# Side-Chain Substitutions in a Nanobody Facing a Nitrospirota Glutaredoxin

The target is a glutaredoxin from Nitrospirota; the sequence used may be a single domain of the protein. Glutaredoxins are small enzymes that typically use glutathione to reduce disulfide bonds. The binder is a nanobody of 122 residues. Every structure here is modelled, and every change in binding is a computer model's judgement of a predicted interface, not a laboratory measurement.

Target sequence: MTRGNTRKIKLYTLSTCPMCNSLKRRLRAMDMEFETIDVDLLDSGEQWLATKELKRCNPDATYPTMVIEEVVLDFSETNLIDSLADIKPDKENQ

Starting design sequence: QVQLVESGGGVVQAGGSLRLSCAASGSIFSIKAMAWYRQAPGNVRRLVAAIDSDGGDTNYEDSVRGRFTISRDNAENTVSLQMNSLKPEDTAIYYCNVYSRGESGWGLRTSWGQGTQVTVSS

Predicted complex (target, then binder):
Amino acid sequence: MTRGNTRKIKLYTLSTCPMCNSLKRRLRAMDMEFETIDVDLLDSGEQWLATKELKRCNPDATYPTMVIEEVVLDFSETNLIDSLADIKPDKENQ
Amino acid sequence: QVQLVESGGGVVQAGGSLRLSCAASGSIFSIKAMAWYRQAPGNVRRLVAAIDSDGGDTNYEDSVRGRFTISRDNAENTVSLQMNSLKPEDTAIYYCNVYSRGESGWGLRTSWGQGTQVTVSS
Repeated sequence: MTRGNTRKIKLYTLSTCPMCNSLKRRLRAMDMEFETIDVDLLDSGEQWLATKELKRCNPDATYPTMVIEEVVLDFSETNLIDSLADIKPDKENQ
Repeated sequence: QVQLVESGGGVVQAGGSLRLSCAASGSIFSIKAMAWYRQAPGNVRRLVAAIDSDGGDTNYEDSVRGRFTISRDNAENTVSLQMNSLKPEDTAIYYCNVYSRGESGWGLRTSWGQGTQVTVSS
């Protein structure tokens, strides 16, 4: 049995940031699953690593930042082609 | 799960050197960074040095910069801490620590070693 794509939502936040807390409440009210990373609550090593990861996605390292990752769990020709079409939508009609 | 085994602690005179080693096993491909922390008696555990898994970037506590060197052996999944010019205030239990990606998608996960005692006598 093949399984489609898995979508993972990561939210980089500060625990004291009102906008960050408002966004968390909205996502929970929409019954969305997401990972929260309160960078200011991490120890020094975790904070260092989390900041490096955040900057790879958002070089300005602003808060909040939402990262949406999509992972293909199973291969199927249909799933792969659909994913490529989203990346290259200007494929010729010929 | 990642399992960690520290070694290399001991007693040394001030000005001396020690090399700590930490071998990681288990789900090692999920490791994002490895680090050393230390805990002096009556104090909280504090970061000493960290090294990331892909770029070799390092981060050091100010008090050890220039004296300690963290390094990683890619083939052995081992992180080492070379500690030179040791001072009595470096006396602590040193813990190996790894940061890894959780399988369930929940954040960075941490694993800790058992700790190894370093004692620097004056």

Residues are numbered sequentially along each chain, not by an antibody scheme.

## The starting design and how it sits

In the predicted complex, the nanobody leans mainly on a target helix that carries Gly45, Glu46, Trp48, Leu49 and Lys52. The second binding loop (CDR2) covers one part of it: the binder's Ala50, Asp52, Asp57 and Asn59 lie against the target's Trp48, and the two aspartates also form salt bridges with the target's Lys52. From the first loop (CDR1), the binder's Lys32 and Ala33 rest on the target's Leu49.

The third loop (CDR3) covers the rest. The binder's Tyr99 hydrogen-bonds to the target's Asp43 and to the backbone of its Glu46, and packs against Gly45, Glu46 and Leu49. Further along, the binder's Trp106 lies on the target's Glu35, and the backbone of Gly107 hydrogen-bonds to that same glutamate. From the framework, the binder's Tyr37 hydrogen-bonds to the target's Asp43 and to the backbone of its Gly45. This is the first working design, against which substitutions are compared.

## 1. Asp54Tyr, Thr58Leu and Gly107His

Where Asp54Tyr, Thr58Leu and Gly107His are made together, this binder's predicted affinity slips. The working design is unchanged. In it, the binder's Asp54 (CDR2) has no lasting contact with the target, Thr58 (CDR2) only grazes the target's Trp48, and Gly107 (CDR3) uses its backbone to hydrogen-bond to the target's Glu35. The model gives no reliable placement for any of the three new side chains. Histidine's bulk may disturb the close approach that glycine allows at 107, but the step cannot say which substitution does the harm.

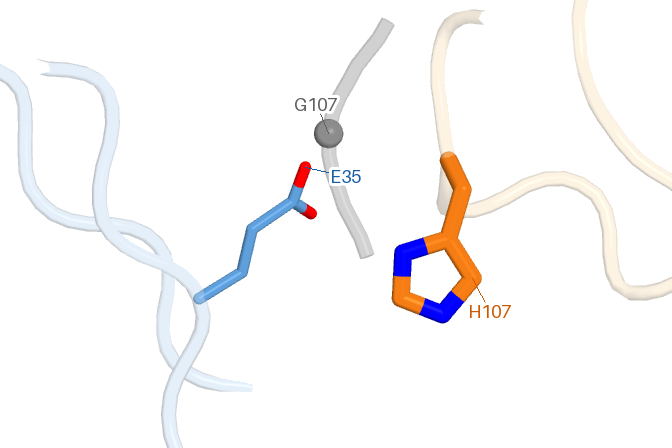
Close-up of Gly107His beside the target's Glu35, with the old side chain in gray, the new one in orange and the target's residue in blue. Each close-up shows one of several predicted models, with close polar atoms joined by dashes; the text goes by what most predictions agree on, which may be fewer bonds.

## 2. Gly105Ala

In terms of binding the target, Gly105Ala presumably makes the binder on par with the working design, which stays as it is. Gly105, in CDR3, lightly touches the target's Lys8, and the alanine has no steady contact. The pose shifts around it: the binder's Trp106 now also packs on the target's Tyr12 and Ile37, while Leu47 leaves Gly45 and Tyr99 loses its hydrogen bond to the backbone of Glu46. These gains and losses plausibly offset one another.

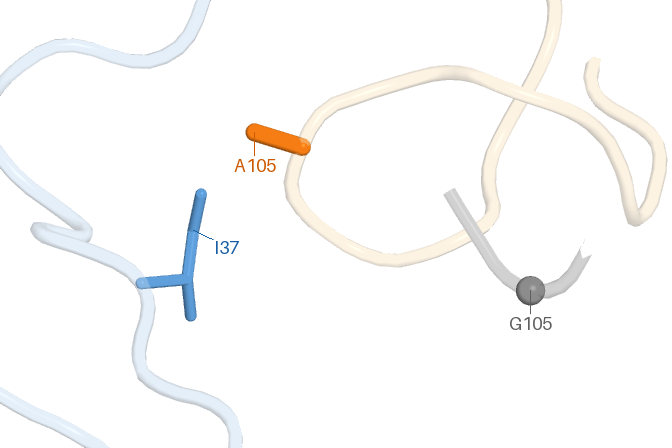
Close-up of Gly105Ala near the target's Ile37, with the old binder laid onto the new pose.

## 3. Ala33Glu, Asp52Asn and Tyr99Phe

According to the prediction, Ala33Glu, Asp52Asn and Tyr99Phe together make the binder worse at holding the target. None is kept. Before the change, the binder's Ala33 packs on the target's Leu49, Asp52 pairs with Lys52 and lies on Trp48, and Tyr99 makes its hydrogen bonds to Asp43 and the backbone of Glu46. The new side chains have no dependable modelled positions. Asparagine carries no charge, so the loss of attraction to the target's Lys52 may contribute, though the three effects remain entangled.

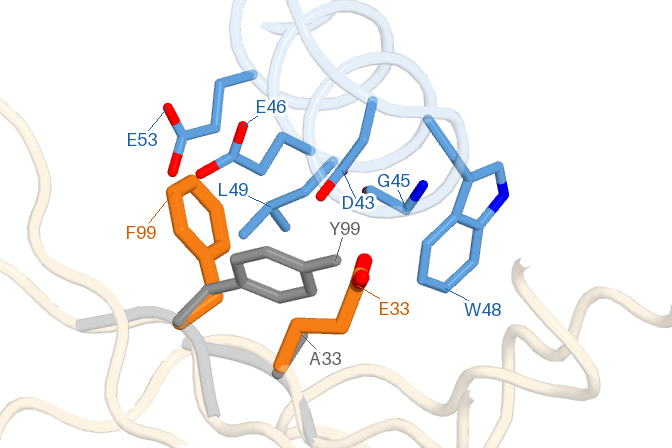
Close-up of Tyr99Phe and Ala33Glu near the target's Asp43, Gly45, Glu46, Trp48, Leu49 and Glu53, with the variant laid onto the earlier design's pose.

## 4. Tyr99Asp

If the binder undergoes Tyr99Asp, its complex with the target is expected to form less readily. The tyrosine therefore stays. In the working design this CDR3 residue packs on the target's Gly45, Glu46 and Leu49 and hydrogen-bonds to Asp43 and to the backbone of Glu46. Where the aspartate would settle is uncertain. A likely reason for the loss is charge: the substitution swaps a large aromatic ring for a small acid in a region where the target already presents two acids, Asp43 and Glu46.

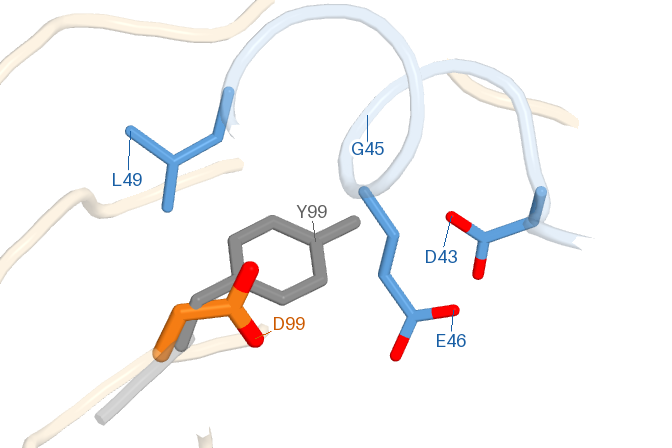
Close-up of Tyr99Asp near the target's Asp43, Gly45, Glu46 and Leu49, with the variant laid onto the earlier design's pose.

## 5. Lys32Tyr, Tyr99Ala and Leu108Arg

The binder is altered by Lys32Tyr, Tyr99Ala and Leu108Arg. Its predicted grip on the target is thereby loosened, and the working design is retained. All three original residues, Lys32 in CDR1 and Tyr99 and Leu108 in CDR3, pack on the target's Leu49, and Tyr99 adds its hydrogen bonds to Asp43 and Glu46. The model does not settle the replacements with confidence. Alanine is too small to reproduce tyrosine's broad contact, which may account for part of the loss; the shares of the other two cannot be separated.

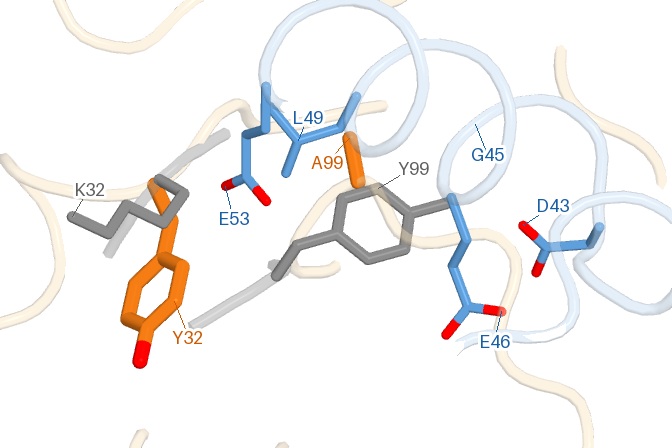
Close-up of Tyr99Ala and Lys32Tyr near the target's Asp43, Gly45, Glu46, Leu49 and Glu53, with the variant laid onto the earlier design's pose.

## 6. Thr58Gln

Where Thr58Gln is made, this binder's predicted affinity slips, so threonine remains at this position. Thr58 sits in CDR2 and makes only a marginal contact with the target's Trp48. The longer glutamine has no trustworthy modelled position. Its extra length may be awkward beside the tryptophan, but so slight an original contact does not really explain the result.

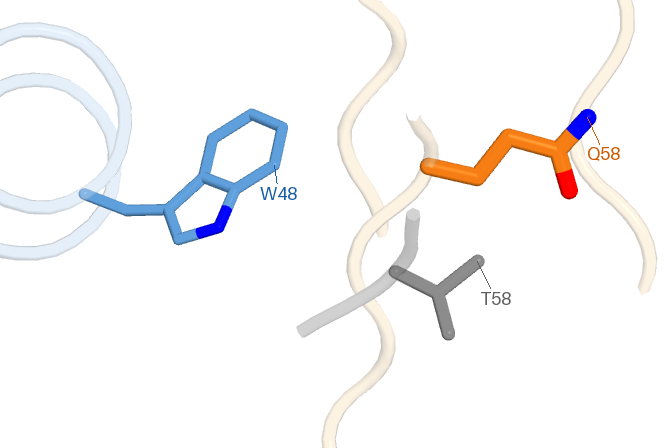
Close-up of Thr58Gln beside the target's Trp48.

## 7. Gly56Asn, Trp106Phe and Gly107Arg

In terms of binding the target, Gly56Asn, Trp106Phe and Gly107Arg together presumably make the binder superior to the working design. All three are carried forward. In CDR3, Trp106 had packed only on the target's Glu35; Phe106 now packs across Lys10, Leu11, Tyr12, Glu35, Thr36 and Ile37. Arg107 gives up the backbone hydrogen bond to Glu35 and lightly touches the target's Ile37 and Glu46. Asn56, in CDR2, makes no steady contact, as the glycine before it made none.

Elsewhere, the binder's Lys32 leaves the target's Leu49, and Arg101 is no longer close to the like-charged Lys10. The smaller aromatic ring may nestle better against the target's strands, yet the gain belongs to the group, since no single substitution is isolated.

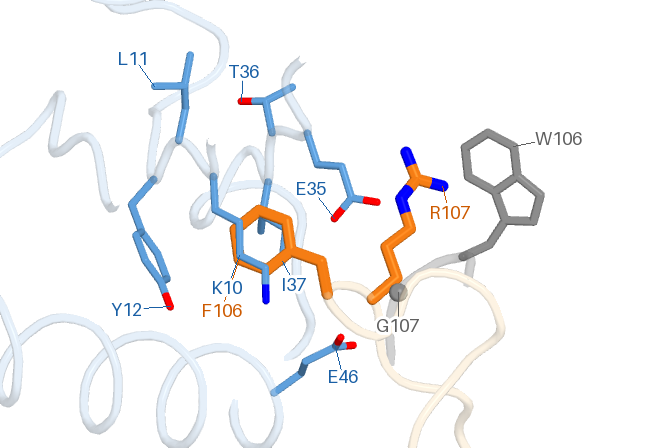
Close-up of Trp106Phe and Gly107Arg near the target's Lys10, Leu11, Tyr12, Glu35, Thr36, Ile37 and Glu46, with the old binder laid onto the new pose.

## 8. Ala50Gly

According to the prediction, Ala50Gly makes the binder worse at holding the target. The working design keeps its alanine. Ala50 is a CDR2 residue that packs on the target's Trp48, and the model is unsure of the local arrangement once glycine takes its place. The change removes only a methyl group, but that group is the whole side chain; losing its nonpolar contact with the tryptophan is a plausible cause.

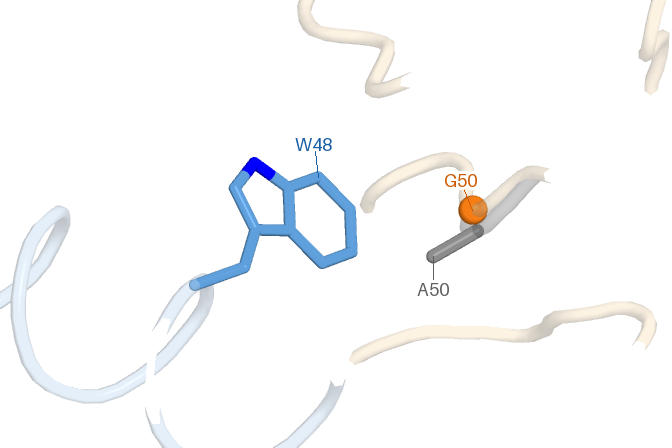
Close-up of Ala50Gly beside the target's Trp48.

## 9. Phe106Arg

If the binder undergoes Phe106Arg, its complex with the target is expected to form less readily, and phenylalanine is retained. The broad packing of Phe106 on the target's Lys10, Leu11, Tyr12, Glu35, Thr36 and Ile37 shrinks to a faint touch on Glu35. The binder's Lys32 regains contact with the target's Leu49, but Leu108 loses its own, and the binder's Arg101 again lies close to the like-charged Lys10. Arginine's charge probably suits this largely nonpolar packing role poorly, despite the nearby glutamate.

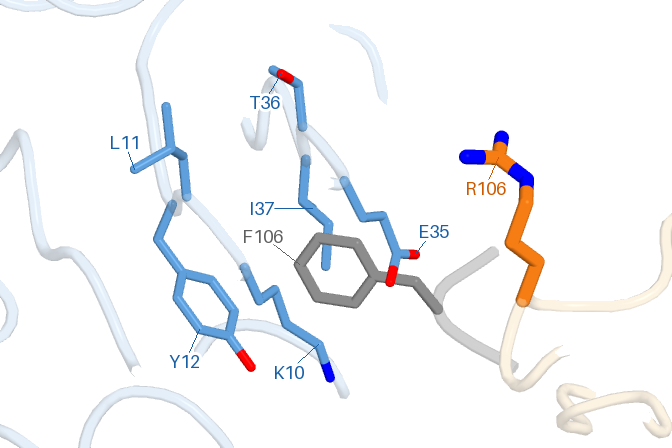
Close-up of Phe106Arg near the target's Lys10, Leu11, Tyr12, Glu35, Thr36 and Ile37.

## 10. Ala50Val, Asp57Gln and Tyr99Asp

The binder is altered by Ala50Val, Asp57Gln and Tyr99Asp. Its predicted grip on the target is thereby loosened by a wide margin, and none of the three is adopted. In the working design, the binder's Ala50 and Asp57 both pack on the target's Trp48, Asp57 also forms a salt bridge with Lys52, and Tyr99 bonds to Asp43 and Glu46. No new side chain is placed with confidence. Glutamine cannot replace the aspartate's negative charge opposite Lys52, which may be one part of a loss that the three substitutions share.

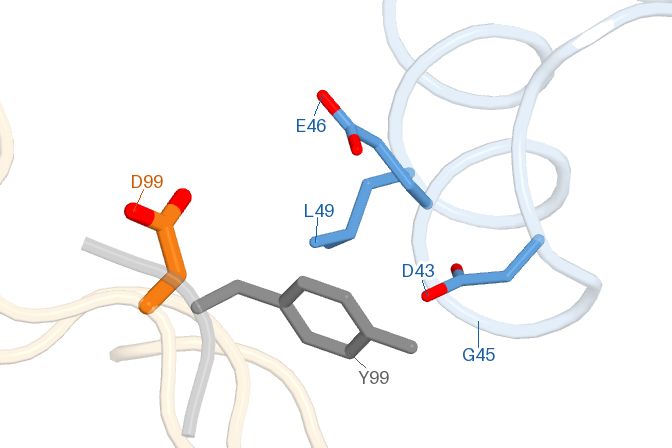
Close-up of Tyr99Asp near the target's Asp43, Gly45, Glu46 and Leu49, with the variant laid onto the earlier design's pose.

## 11. Tyr99Trp

Where Tyr99Trp is made, this binder's predicted affinity is preserved. The working design continues with tyrosine. Trp99 still packs on the target's Gly45, Glu46 and Leu49, but it loses the hydrogen bonds to Asp43 and to the backbone of Glu46. The binder's Phe106 also gives up its contacts with the target's Leu11 and Thr36, and Tyr37 its bond to the backbone of Gly45. The large aromatic surface that remains probably compensates for the missing hydrogen bonds.

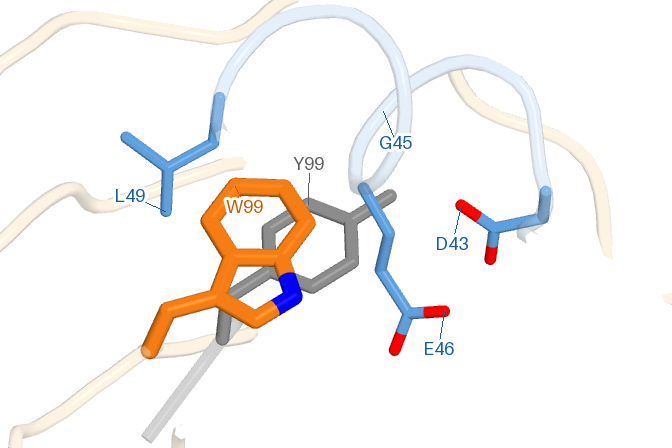
Close-up of Tyr99Trp near the target's Asp43, Gly45, Glu46 and Leu49.

## 12. Asp52Tyr

In terms of binding the target, Asp52Tyr presumably makes the binder inferior to the working design, which keeps its aspartate. On paper the new CDR2 side chain is busy: Tyr52 packs on the target's Trp48, Leu49, Lys52, Glu53 and Arg56, and hydrogen-bonds to Glu53. The binder's Lys32 also gains a salt bridge with that glutamate. What disappears is the salt bridge between the binder's Asp52 and the target's Lys52, and the loss of this negative charge may outweigh the added contact.

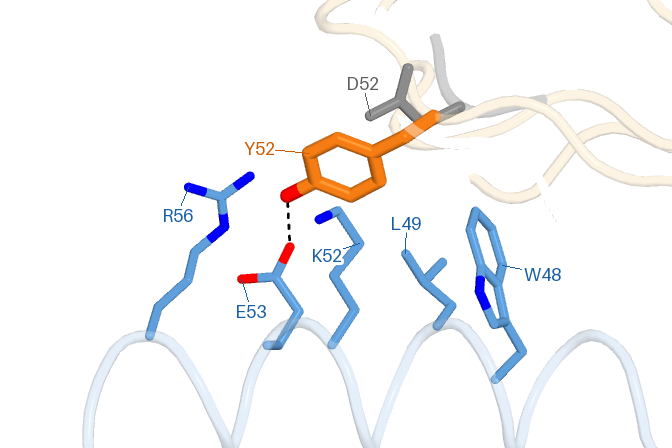
Close-up of Asp52Tyr near the target's Trp48, Leu49, Lys52, Glu53 and Arg56.

## 13. Ser104Asp, Phe106Tyr and Leu108Ile

According to the prediction, Ser104Asp, Phe106Tyr and Leu108Ile together make the binder worse at holding the target. The three CDR3 residues remain as they were. Ser104 grazes the target's Glu35, Phe106 packs across the strands, and Leu108 packs on Glu46 and Leu49 while its backbone hydrogen-bonds to Glu46. The replacements have no firm modelled positions. An aspartate at 104 would probably be repelled by the target's Glu35, but the result does not apportion blame.

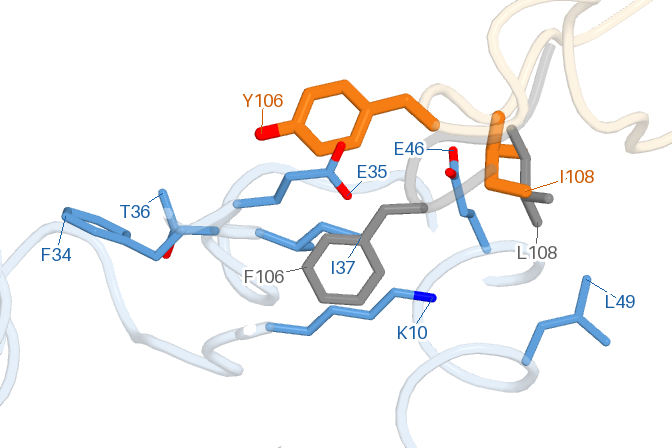
Close-up of Phe106Tyr and Leu108Ile near the target's Lys10, Phe34, Glu35, Thr36, Ile37, Glu46 and Leu49, with the variant laid onto the earlier design's pose.

## 14. Tyr99His

If the binder undergoes Tyr99His, its complex with the target is expected to form far less readily. Tyrosine is kept. It packs on the target's Asp43, Gly45, Glu46 and Leu49 and hydrogen-bonds to Asp43 and to the backbone of Glu46, whereas the histidine's position is left unresolved. Histidine's ring is smaller and more polar, so it probably covers this patch less well, although the size of the predicted loss is more than the contacts alone explain.

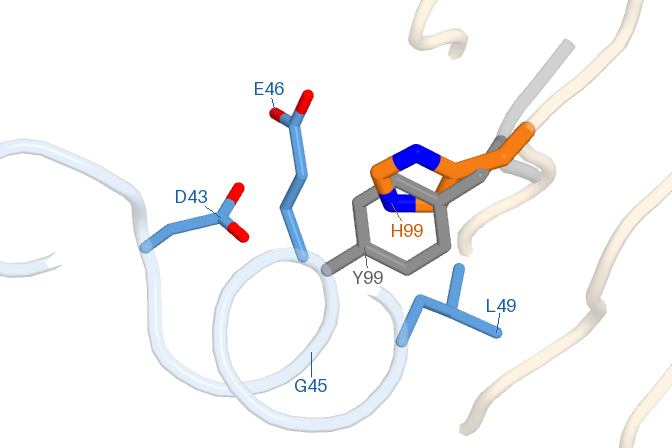
Close-up of Tyr99His near the target's Asp43, Gly45, Glu46 and Leu49, with the variant laid onto the earlier design's pose.

## 15. Ile28Leu, Ser104Leu and Thr110Ser

The binder is altered by Ile28Leu, Ser104Leu and Thr110Ser. Its predicted grip on the target is thereby kept as it was, and the working design does not change. Residue 28, in CDR1, has no steady contact in either form. In CDR3, Leu104 trades a faint touch on the target's Glu35 for equally faint ones on Lys8 and Lys10, and Ser110 loses threonine's light contact with Asp43 and Glu46. The binder's Arg101 gains a salt bridge with the target's Glu53, and Arg107 a hydrogen bond to the backbone of Thr36. The substituted residues are marginal, which may be why so little changes overall.

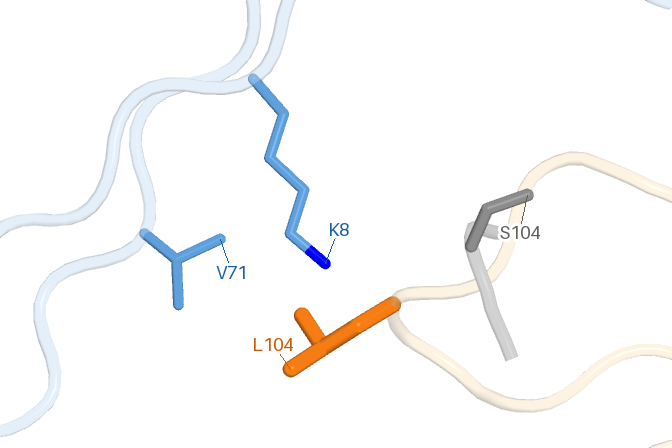
Close-up of Ser104Leu near the target's Lys8 and Val71, with the old binder laid onto the new pose.

## 16. Ile28Leu

Where Ile28Leu is made on its own, this binder's predicted affinity is preserved, and the isoleucine stays in the working design. Neither side chain makes a steady contact with the target. The two are nonpolar and alike in size, so a neutral outcome is unsurprising at a position away from the interface.

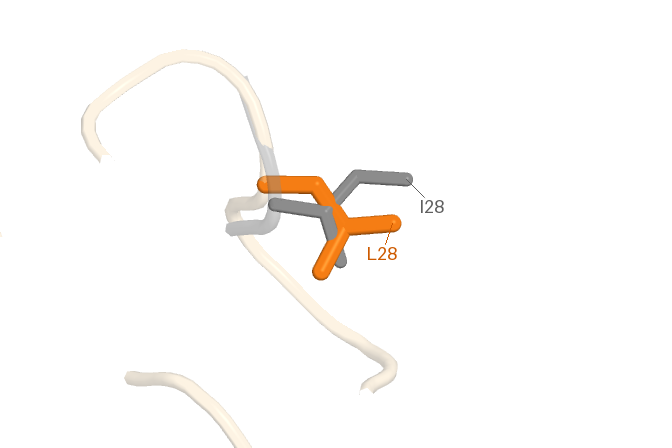
Close-up of Ile28Leu, with the old binder laid onto the new pose and no target residue close enough to be drawn.

## 17. Ala33Gly

In terms of binding the target, Ala33Gly presumably makes the binder superior to the working design, and the glycine is carried forward. Ala33, in CDR1, packs on the target's Leu49; Gly33 scarcely reaches it. The binder's Asp52 meanwhile adds packing on the target's Lys52 to its existing salt bridge. Removing the methyl group may relieve slight crowding near the helix, but the listed contacts do not clearly account for the gain.

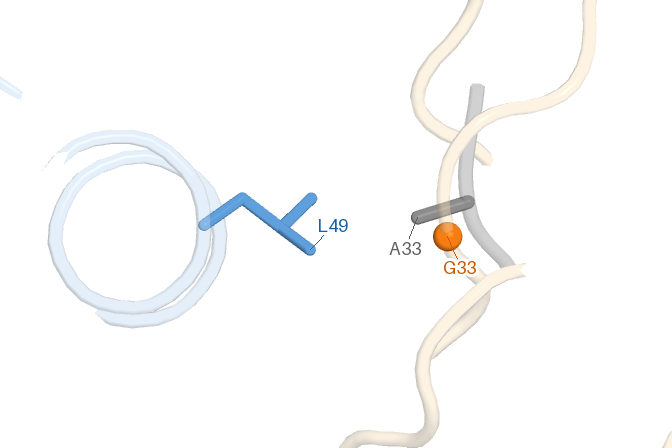
Close-up of Ala33Gly beside the target's Leu49.

## 18. Gly55Asp

According to the prediction, Gly55Asp makes the binder better at holding the target. It joins the working design. Gly55, in CDR2, has no steady contact, whereas Asp55 forms salt bridges with the target's Lys52 and Arg56. The binder's Asp52 now packs on Leu49 rather than on Lys52, though its salt bridge with Lys52 remains, and Ser104 hydrogen-bonds to Glu35. In exchange, Arg107 leaves Ile37 and Leu108 leaves Leu49. The new negative charge facing two basic residues is the likely source of the gain.

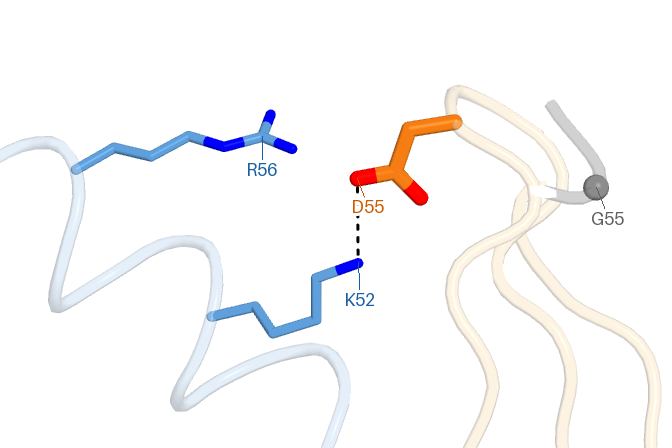
Close-up of Gly55Asp near the target's Lys52 and Arg56, with the old binder laid onto the new pose.

## The final design

The last working design is the best overall. It combines Ala33Gly, Gly55Asp, Gly56Asn, Trp106Phe and Gly107Arg, and is predicted to bind far better than the starting design. Its modelled interface carries moderate confidence; whether it binds in reality is unknown.

Final design sequence: QVQLVESGGGVVQAGGSLRLSCAASGSIFSIKGMAWYRQAPGNVRRLVAAIDSDDNDTNYEDSVRGRFTISRDNAENTVSLQMNSLKPEDTAIYYCNVYSRGESGFRLRTSWGQGTQVTVSS

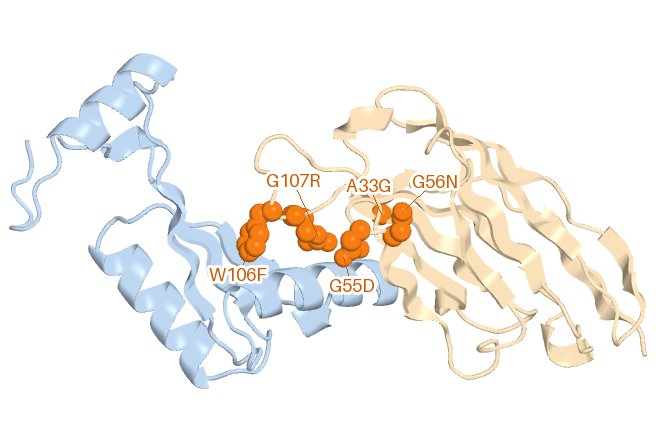
The whole final complex, with the target in pale blue, the binder in pale orange and the side chains that differ from the start as orange spheres.

## What this target wants from a binder

The predictions favor a binder that treats the target's helix as two neighborhoods. Around Lys52 and Arg56, they favor negative charge. Aspartate at 55 is the clearest case, because it is tested alone, and at 52 aspartate is preferred to a tyrosine that makes more contacts. Aspartate at 57 fits the same pattern, though its replacement is tried only in company. Beside the target's Trp48, a small nonpolar alanine at 50 is favored over glycine; valine appears only in a poor combination. Threonine at 58 is preferred to glutamine, for reasons the contacts leave unclear.

Around Asp43, Glu46 and Leu49, the predictions favor a large aromatic residue at 99. Tyrosine and tryptophan are equivalent there, which suggests that broad packing can make up for lost hydrogen bonds. Aspartate and histidine are best avoided, and phenylalanine and alanine occur only within losing groups. Glycine at 33 is favored over alanine, so close packing on Leu49 is not always worth keeping.

Against the strands holding Lys10 to Tyr12 and Glu35 to Ile37, phenylalanine at 106 is favored over arginine. Its advantage over tryptophan is less certain, because it arrives together with Asn56 and Arg107. Arginine at 107 ends in a salt bridge with the target's Glu46, which is sensible chemistry but not separately tested. Leucine at 108 is the safer choice, as arginine and isoleucine both appear only in losing groups. Positions 28 and 105 tolerate the small changes tried and offer little leverage. The broader lesson is to match charge locally: acids suit the Lys52 and Arg56 side, but are a poor choice at 99, beside the target's own acids.